# Shaping a minibinder for a Paracoccus MerR-type protein

How can a small helical binder cover exposed hydrophobic groups while satisfying the charges and backbone atoms among them? That is the problem posed by this site on an HTH merR-type domain-containing protein from Paracoccus. All structures and binding outcomes here come from computer prediction, not measurement.

Target sequence: MLTITDFDERFGLTRYDAENWRRRVGLLTEYKPTTAGKAQEYSRDNVLELAATAALVKSGMPPKSAIAYANALIRGGKAGDVRAWLIFPAGDFSSGTATDNPTPDALREMSAKSATGAVVAIPQGQIIERVDAVFAELAGA

Starting binder: MLKFEDLPKEKQEAIKEYTKEVLELVEKEKGKISFSESLLILLLLAIKHGVVNSSEEINAAADYFEKKYKEYKAKQ

Predicted structure:
Amino acid sequence: MLTITDFDERFGLTRYDAENWRRRVGLLTEYKPTTAGKAQEYSRDNVLELAATAALVKSGMPPKSAIAYANALIRGGKAGDVRAWLIFPAGDFSSGTATDNPTPDALREMSAKSATGAVVAIPQGQIIERVDAVFAELAGA
Amino acid sequence: MLKFEDLPKEKQEAIKEYTKEVLELVEKEKGKISFSESLLILLLLAIKHGVVNSSEEINAAADYFEKKYKEYKAKQ
């Protein structure tokens, strides 16, 4: 279990972001009840949920859709079935695809689907690895 | 915990229909679509059509899809 200051900066979070998204995201992953005078504790799945949500919301995905993504990523990670990257046209996250190798041709094809030509790439494999590394460093030390 | 069976019948039927469509896509693509990608496609479709609107409903739909995906893979 970690507290917010153990991981927030590593994932581009603030305490406010985590509390707001916890209200919206926390129904996917149960949070440990806190006691008066103690900081909220976050499990590995809680941190992964927040980290994935932060990456997606800050890339323009609505919170409800980001919550769905976090659910899919957590379940996929447990099944050992997560591609290294999610890529999608900026402004059209539903037209994305997952790939282990985002080649220049794949990015060009994705860019062609975008109204602006911009593409969003989410390193979902690295996000999982970074969450696990933070836990190994701070919780498992 | 909200279970799939606790959803309104119309939402259950919609999620069943979307699950069938997504599993047909998985079969058509011959394994190019990962489990997590196929689940994401299902959930985004359900959100787009207003079938799931809360994290509890998202989780219930995900539970159903995961079960059906596993049944599908067991037949491979």

Each variant is built on the template, the best design so far, and compared with it. Substituted residues belong to the binder, and the residues they contact belong to the target.

## Leu43Asn and Ile47Val

Should Leu43Asn with Ile47Val be avoided?

No, the pair boosts predicted binding and becomes the template. In helix 2, Leu43 only rests on target Ala68. Asn43 keeps that contact and hydrogen-bonds to Ala68's backbone and to Asn71, which plausibly explains the gain. Val47 touches Lys64, as isoleucine does.

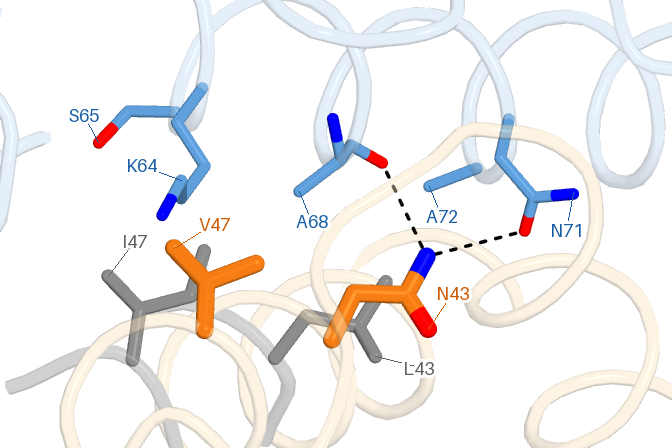
Leu43Asn and Ile47Val near target Lys64, Ala68 and Asn71, with old side chains gray, new ones orange and target residues blue. Here and below, any dashes link polar atoms that lie close in one sampled model; some don't hold up in repeat predictions, and the text doesn't count them.

## Phe35Lys and Ile58Met

Is the Phe35Lys, Ile58Met variant a downgrade?

Yes, a large predicted downgrade. Lys35 in helix 2 keeps the backbone bond to target Asp81 but loses the ring's packing on Arg75 and Ala79. Met58 in helix 3 trades Ile67 and Asn71 for Leu28. Either change could be responsible.

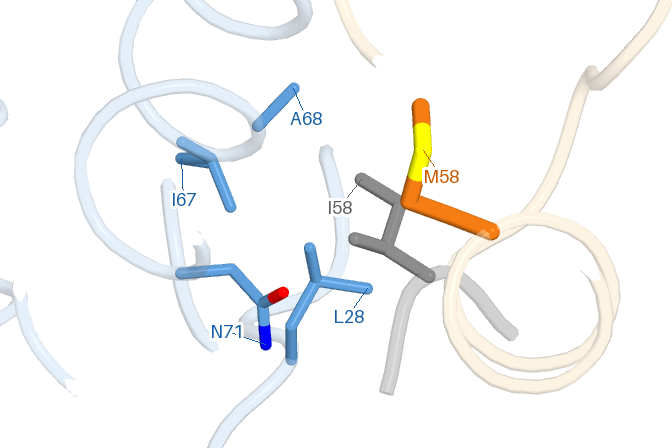
Ile58Met with target Leu28, Ile67, Ala68 and Asn71.

## Glu27Asp, Ser36Phe, Ser55Ala and Lys75Ser

Are Glu27Asp, Ser36Phe, Ser55Ala and Lys75Ser together a help or a hindrance?

A predicted help, and all four join the template. In helix 2, Ser36 only hydrogen-bonds to target Asp81, whereas Phe36 keeps a backbone bond there and nestles among Tyr69, Ala72, Leu73, Ala98 and Gln124. That burial is the likeliest cause, though it is not tested alone.

In helix 3, Ala55 gives up serine's hydroxyl bonds but stays against Leu27 and Leu28. Binder positions 27 and 75 make no lasting contact before or after.

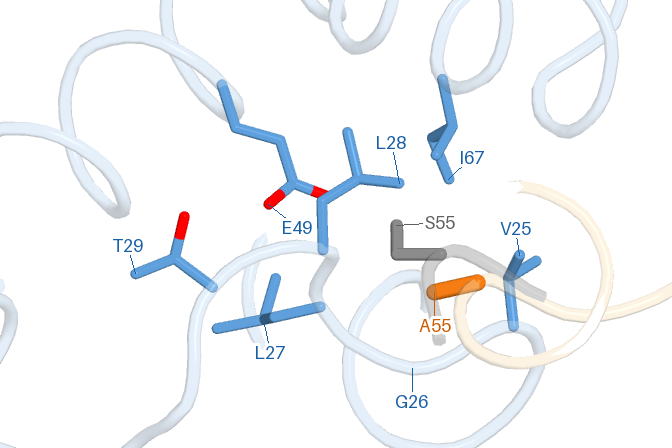
Ser55Ala beside target Val25, Gly26, Leu27, Leu28 and Glu49.

## Phe36Gln, Glu37Arg, Ala55Arg and Ile58Phe

How does this fourfold variant fare against the target?

It is predicted to fare far worse. Gln36 replaces some ring packing with hydrogen bonds, and Arg37 leaves target Thr97 and Ala98 for the Ser94 and Gly96 backbone. The bulkier Arg55 and Phe58 touch fewer residues. The binder shifts, and its Asn43 loses its bonds.

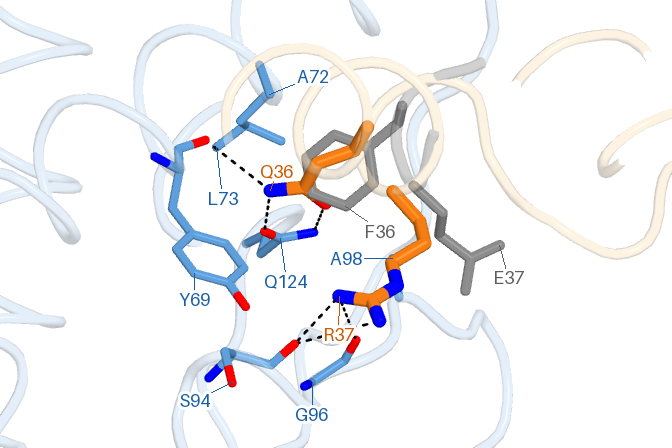
Phe36Gln and Glu37Arg with target Tyr69, Leu73, Ser94, Gly96 and Gln124.

## Phe35Ile, Val47Gln, Asn53Glu and Asn59Glu

Should this combination be avoided?

Yes, predicted binding drops sharply. The variant cannot be placed reliably, so its contacts are unknown. It removes the ring lying on target Arg75, alters two partners of Lys64, and puts a charge where Asn59, in helix 3, bridges Leu28, Asn71 and Arg75.

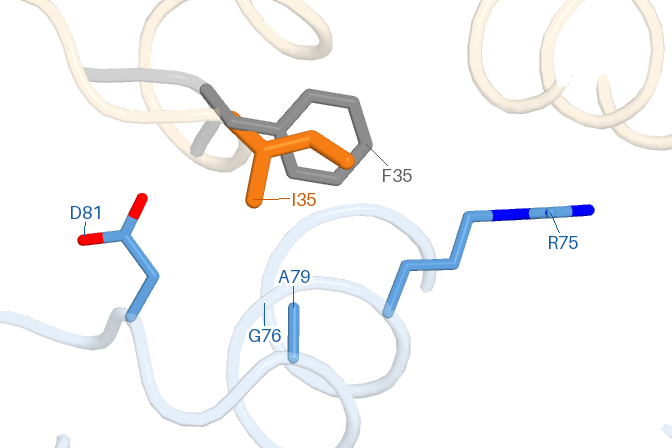
Phe35Ile with target Arg75, Gly76, Ala79 and Asp81.

## Phe36Gly, Leu39Phe, Leu44Phe and Ser54His

Is this variant a step down from the template?

Yes, a steep one in the prediction. Glycine vacates the pocket that Phe36 fills, probably the main cost. Along helix 2, Phe39 keeps leucine's partners, while Phe44 loses target Ser65 and Phe93. Loop position 54 still only grazes Val25.

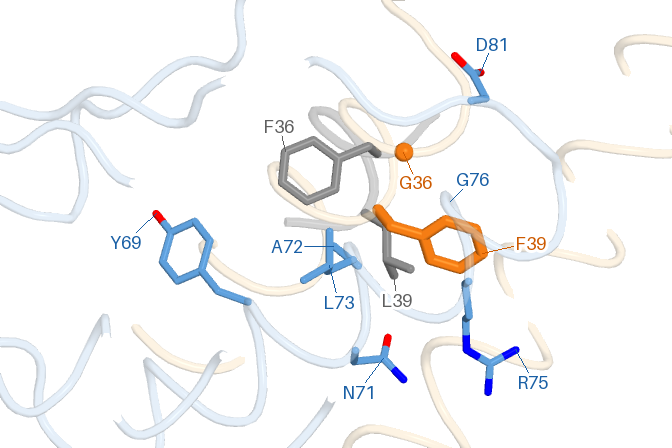
Phe36Gly and Leu39Phe with target Tyr69, Ala72, Leu73 and Arg75.

## Leu39Ile and Ser54Thr

What is the verdict on Leu39Ile with Ser54Thr?

A hindrance to predicted binding. Ile39 still meets target Ala72 and Arg75, and Thr54 still skims Val25, so their own contacts do not explain it. Elsewhere, binder Ile58 loses its packing on Leu28, and Asn59 its bond there.

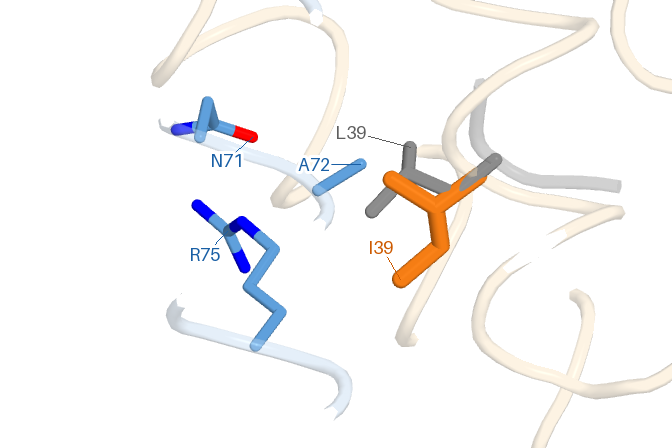
Leu39Ile with target Asn71, Ala72 and Arg75.

## Asn43Leu, His49Asp, Ala55Gly and Ala62Ser

How does this set compare with the template?

It fares worse in the model. Restoring Leu43 removes the hydrogen bonds to target Ala68 and Asn71, and Gly55 surrenders alanine's snug fit against the Leu27 loop. A new bond from Ser62 in helix 3 to Asn71 apparently cannot compensate. Position 49 stays off the interface.

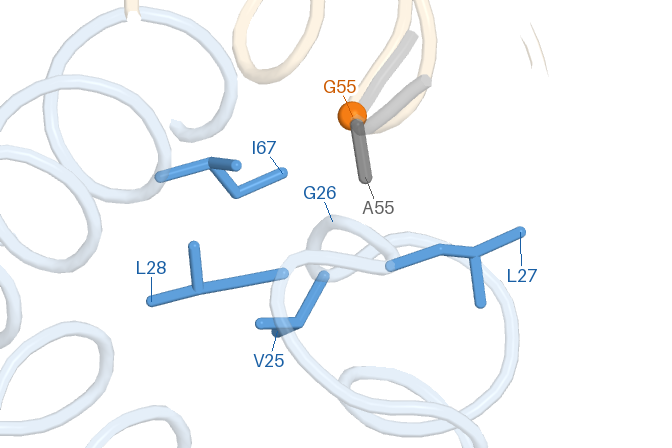
Ala55Gly with target Val25, Gly26, Leu27 and Leu28.

## Glu37Asp, Asn43Val, Leu44Met and Asn53Phe

Are these four substitutions best avoided?

Yes, expected binding falls a long way. Asp37 abandons target Thr97 and Ala98 for a salt bridge with Arg83, and Met44 exchanges Ser65 for Tyr69. Val43 and loop residue Phe53 lack asparagine's amide, and its hydrogen bonds disappear at both positions.

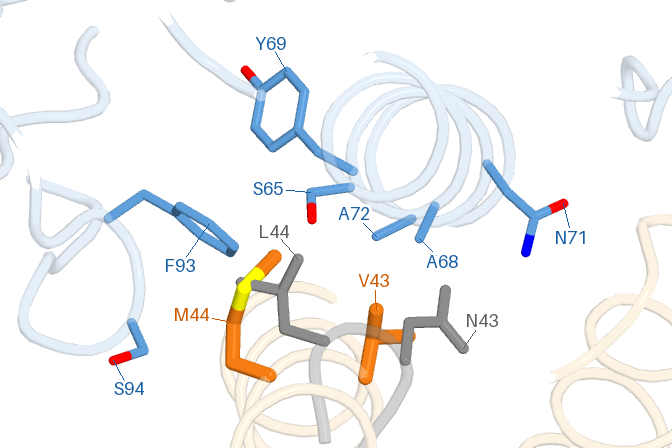
Leu44Met and Asn43Val with target Ser65, Ala68, Tyr69, Asn71 and Phe93.

## Glu37Phe and Leu40Tyr

Would Glu37Phe with Leu40Tyr count as a downgrade?

No, the prediction is essentially a lateral move, and the template stays. Phe37 swaps hydrogen bonds for packing on target Gly96, Thr97 and Ala98. Tyr40 in helix 2 keeps Tyr69, leaves Ala72, reaches Leu86 and bonds to Phe93's backbone. Gains and losses may cancel.

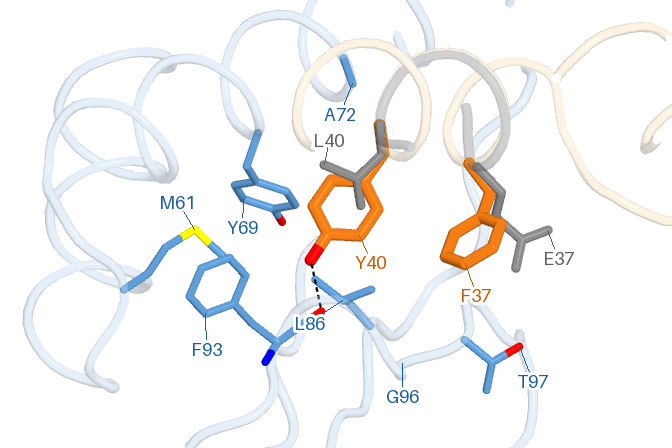
Leu40Tyr and Glu37Phe with target Tyr69, Leu86, Phe93, Gly96 and Thr97.

## Glu37Asp and Asp63Gln

Do Glu37Asp and Asp63Gln help, hinder or do neither?

They hinder modelled binding. Asp37, one carbon shorter than glutamate, loses the bonds to target Thr97 and Ala98. Neutral Gln63 in helix 3 forfeits the salt bridge with Arg75. Both reach and charge may matter.

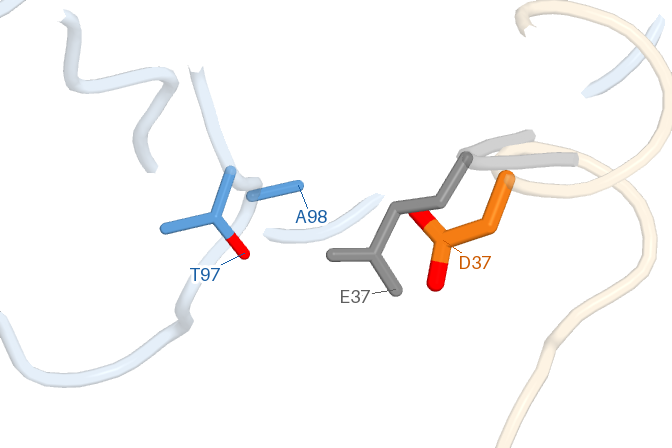
Glu37Asp with target Thr97 and Ala98.

## Leu40Phe, Ala55Gly, Asn59Ser and Ala62Ile

How does the binder fare with these substitutions?

Far worse by prediction, with no dependable binding arrangement. Larger side chains might crowd target Tyr69 and Arg75, and smaller ones might loosen the hold around Leu28, but neither idea can be checked.

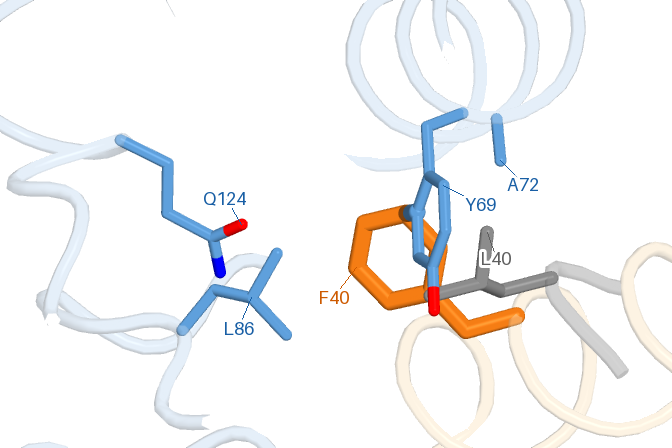
Leu40Phe with target Tyr69, Ala72, Leu86 and Gln124.

## Phe35Met, Phe36Ile, Leu40Phe and Asn43Met

Should a designer steer clear of this group?

Yes, computed binding drops heavily. Met35 loses target Gly76 and Ala79, Ile36 leaves Ala98 and Gln124 for Gly76 and Val82, and Phe40 trades Ala72 for Met61. Met43 only brushes Ala68. Hydrophobicity alone seems a poor replacement for shape and hydrogen bonding.

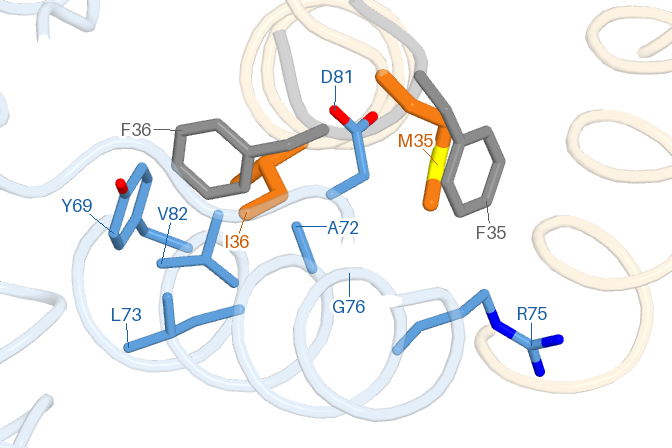
Phe36Ile and Phe35Met with target Tyr69, Leu73, Arg75, Gly76 and Val82.

## Phe36Leu, Val47Asn, Asn59Ser and Asp63Trp

Should this variant be considered a downgrade?

Yes, a severe predicted one, with no trustworthy placement on the target. It removes the pocket-filling ring, the nonpolar contact with target Lys64 and two polar partners of Arg75, so the cause cannot be singled out.

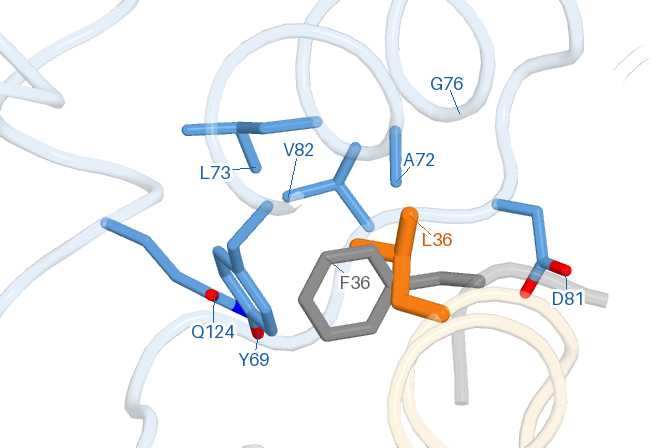
Phe36Leu with target Tyr69, Ala72, Leu73 and Gln124.

## Leu44Glu and Ala55His

Is Leu44Glu with Ala55His a help or a hindrance?

A major hindrance, the model predicts. Glu44 loses target Ser65 and Ser94 and sets a charge beside Phe93, probably a poor match. His55 keeps alanine's packing but bonds to Leu27's backbone instead of Val25's, while binder Asn59 loses its bond to Leu28.

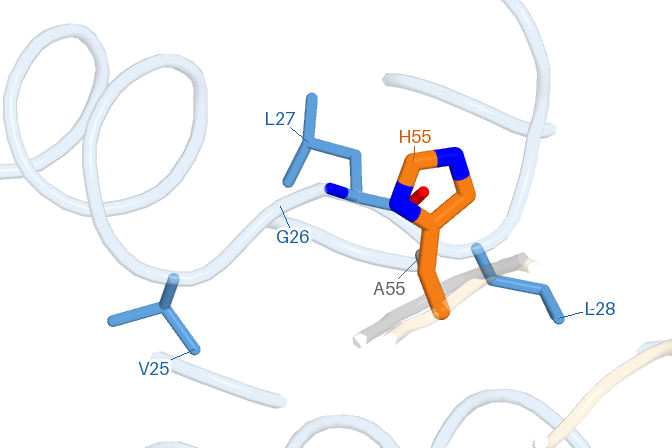
Ala55His with target Val25, Gly26, Leu27 and Leu28.

## Asn43His and Ile58Val

How does Asn43His with Ile58Val fare?

Worse, as predicted binding goes. His43 still bonds to target Asn71 but no longer to Ala68's backbone, hinting that the small amide fits better. Val58 keeps isoleucine's partners with less bulk, and may also contribute.

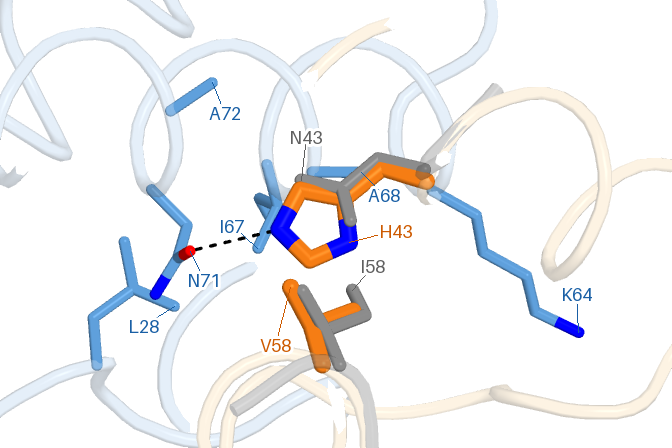
Ile58Val and Asn43His with target Leu28, Ile67, Ala68 and Asn71.

## The resulting design

The best design carries Glu27Asp, Ser36Phe, Leu43Asn, Ile47Val, Ser55Ala and Lys75Ser. It is predicted to bind better than the starting binder, with a confidently modelled interface.

Final binder: MLKFEDLPKEKQEAIKEYTKEVLELVDKEKGKISFFESLLILNLLAVKHGVVNSAEEINAAADYFEKKYKEYKASQ

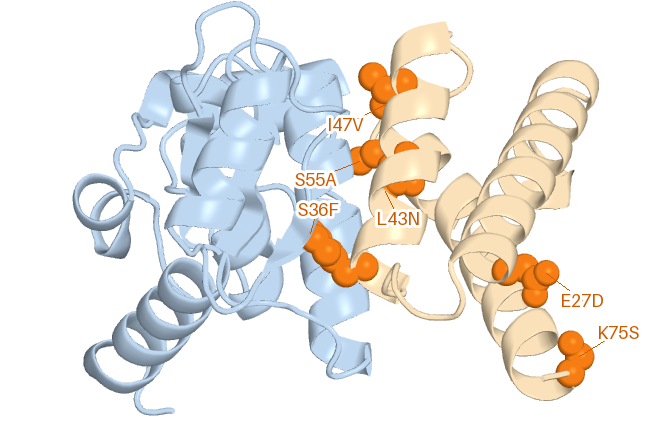
The final complex, with the target pale blue, the binder pale orange and side chains that differ from the start as orange spheres.

## What does this target want from a binder?

Every variant combines substitutions, so individual preferences are inferences. On binder helix 2, the predictions favor Phe35 over target Arg75, Phe36 in the Tyr69–Leu73 pocket, and Asn43 bonding to Ala68 and Asn71. Leucines at 39, 40 and 44, with Val47, supply nonpolar packing. Glu37 reaches target Thr97 and Ala98, although Phe37 paired with Tyr40 does about as well.

In the binder's following loop and helix 3, they favor Asn53 by target Lys64, compact Ala55 and Ile58 against Leu28, and Asn59, Ala62, Asp63 and Glu66 around Arg75.

The predictions discourage removing the rings at binder positions 35 and 36, shortening Glu37 to aspartate, replacing the amides at 43, 53 and 59, putting a charge at 44, neutralizing Asp63, and using glycine or a bulky residue at 55.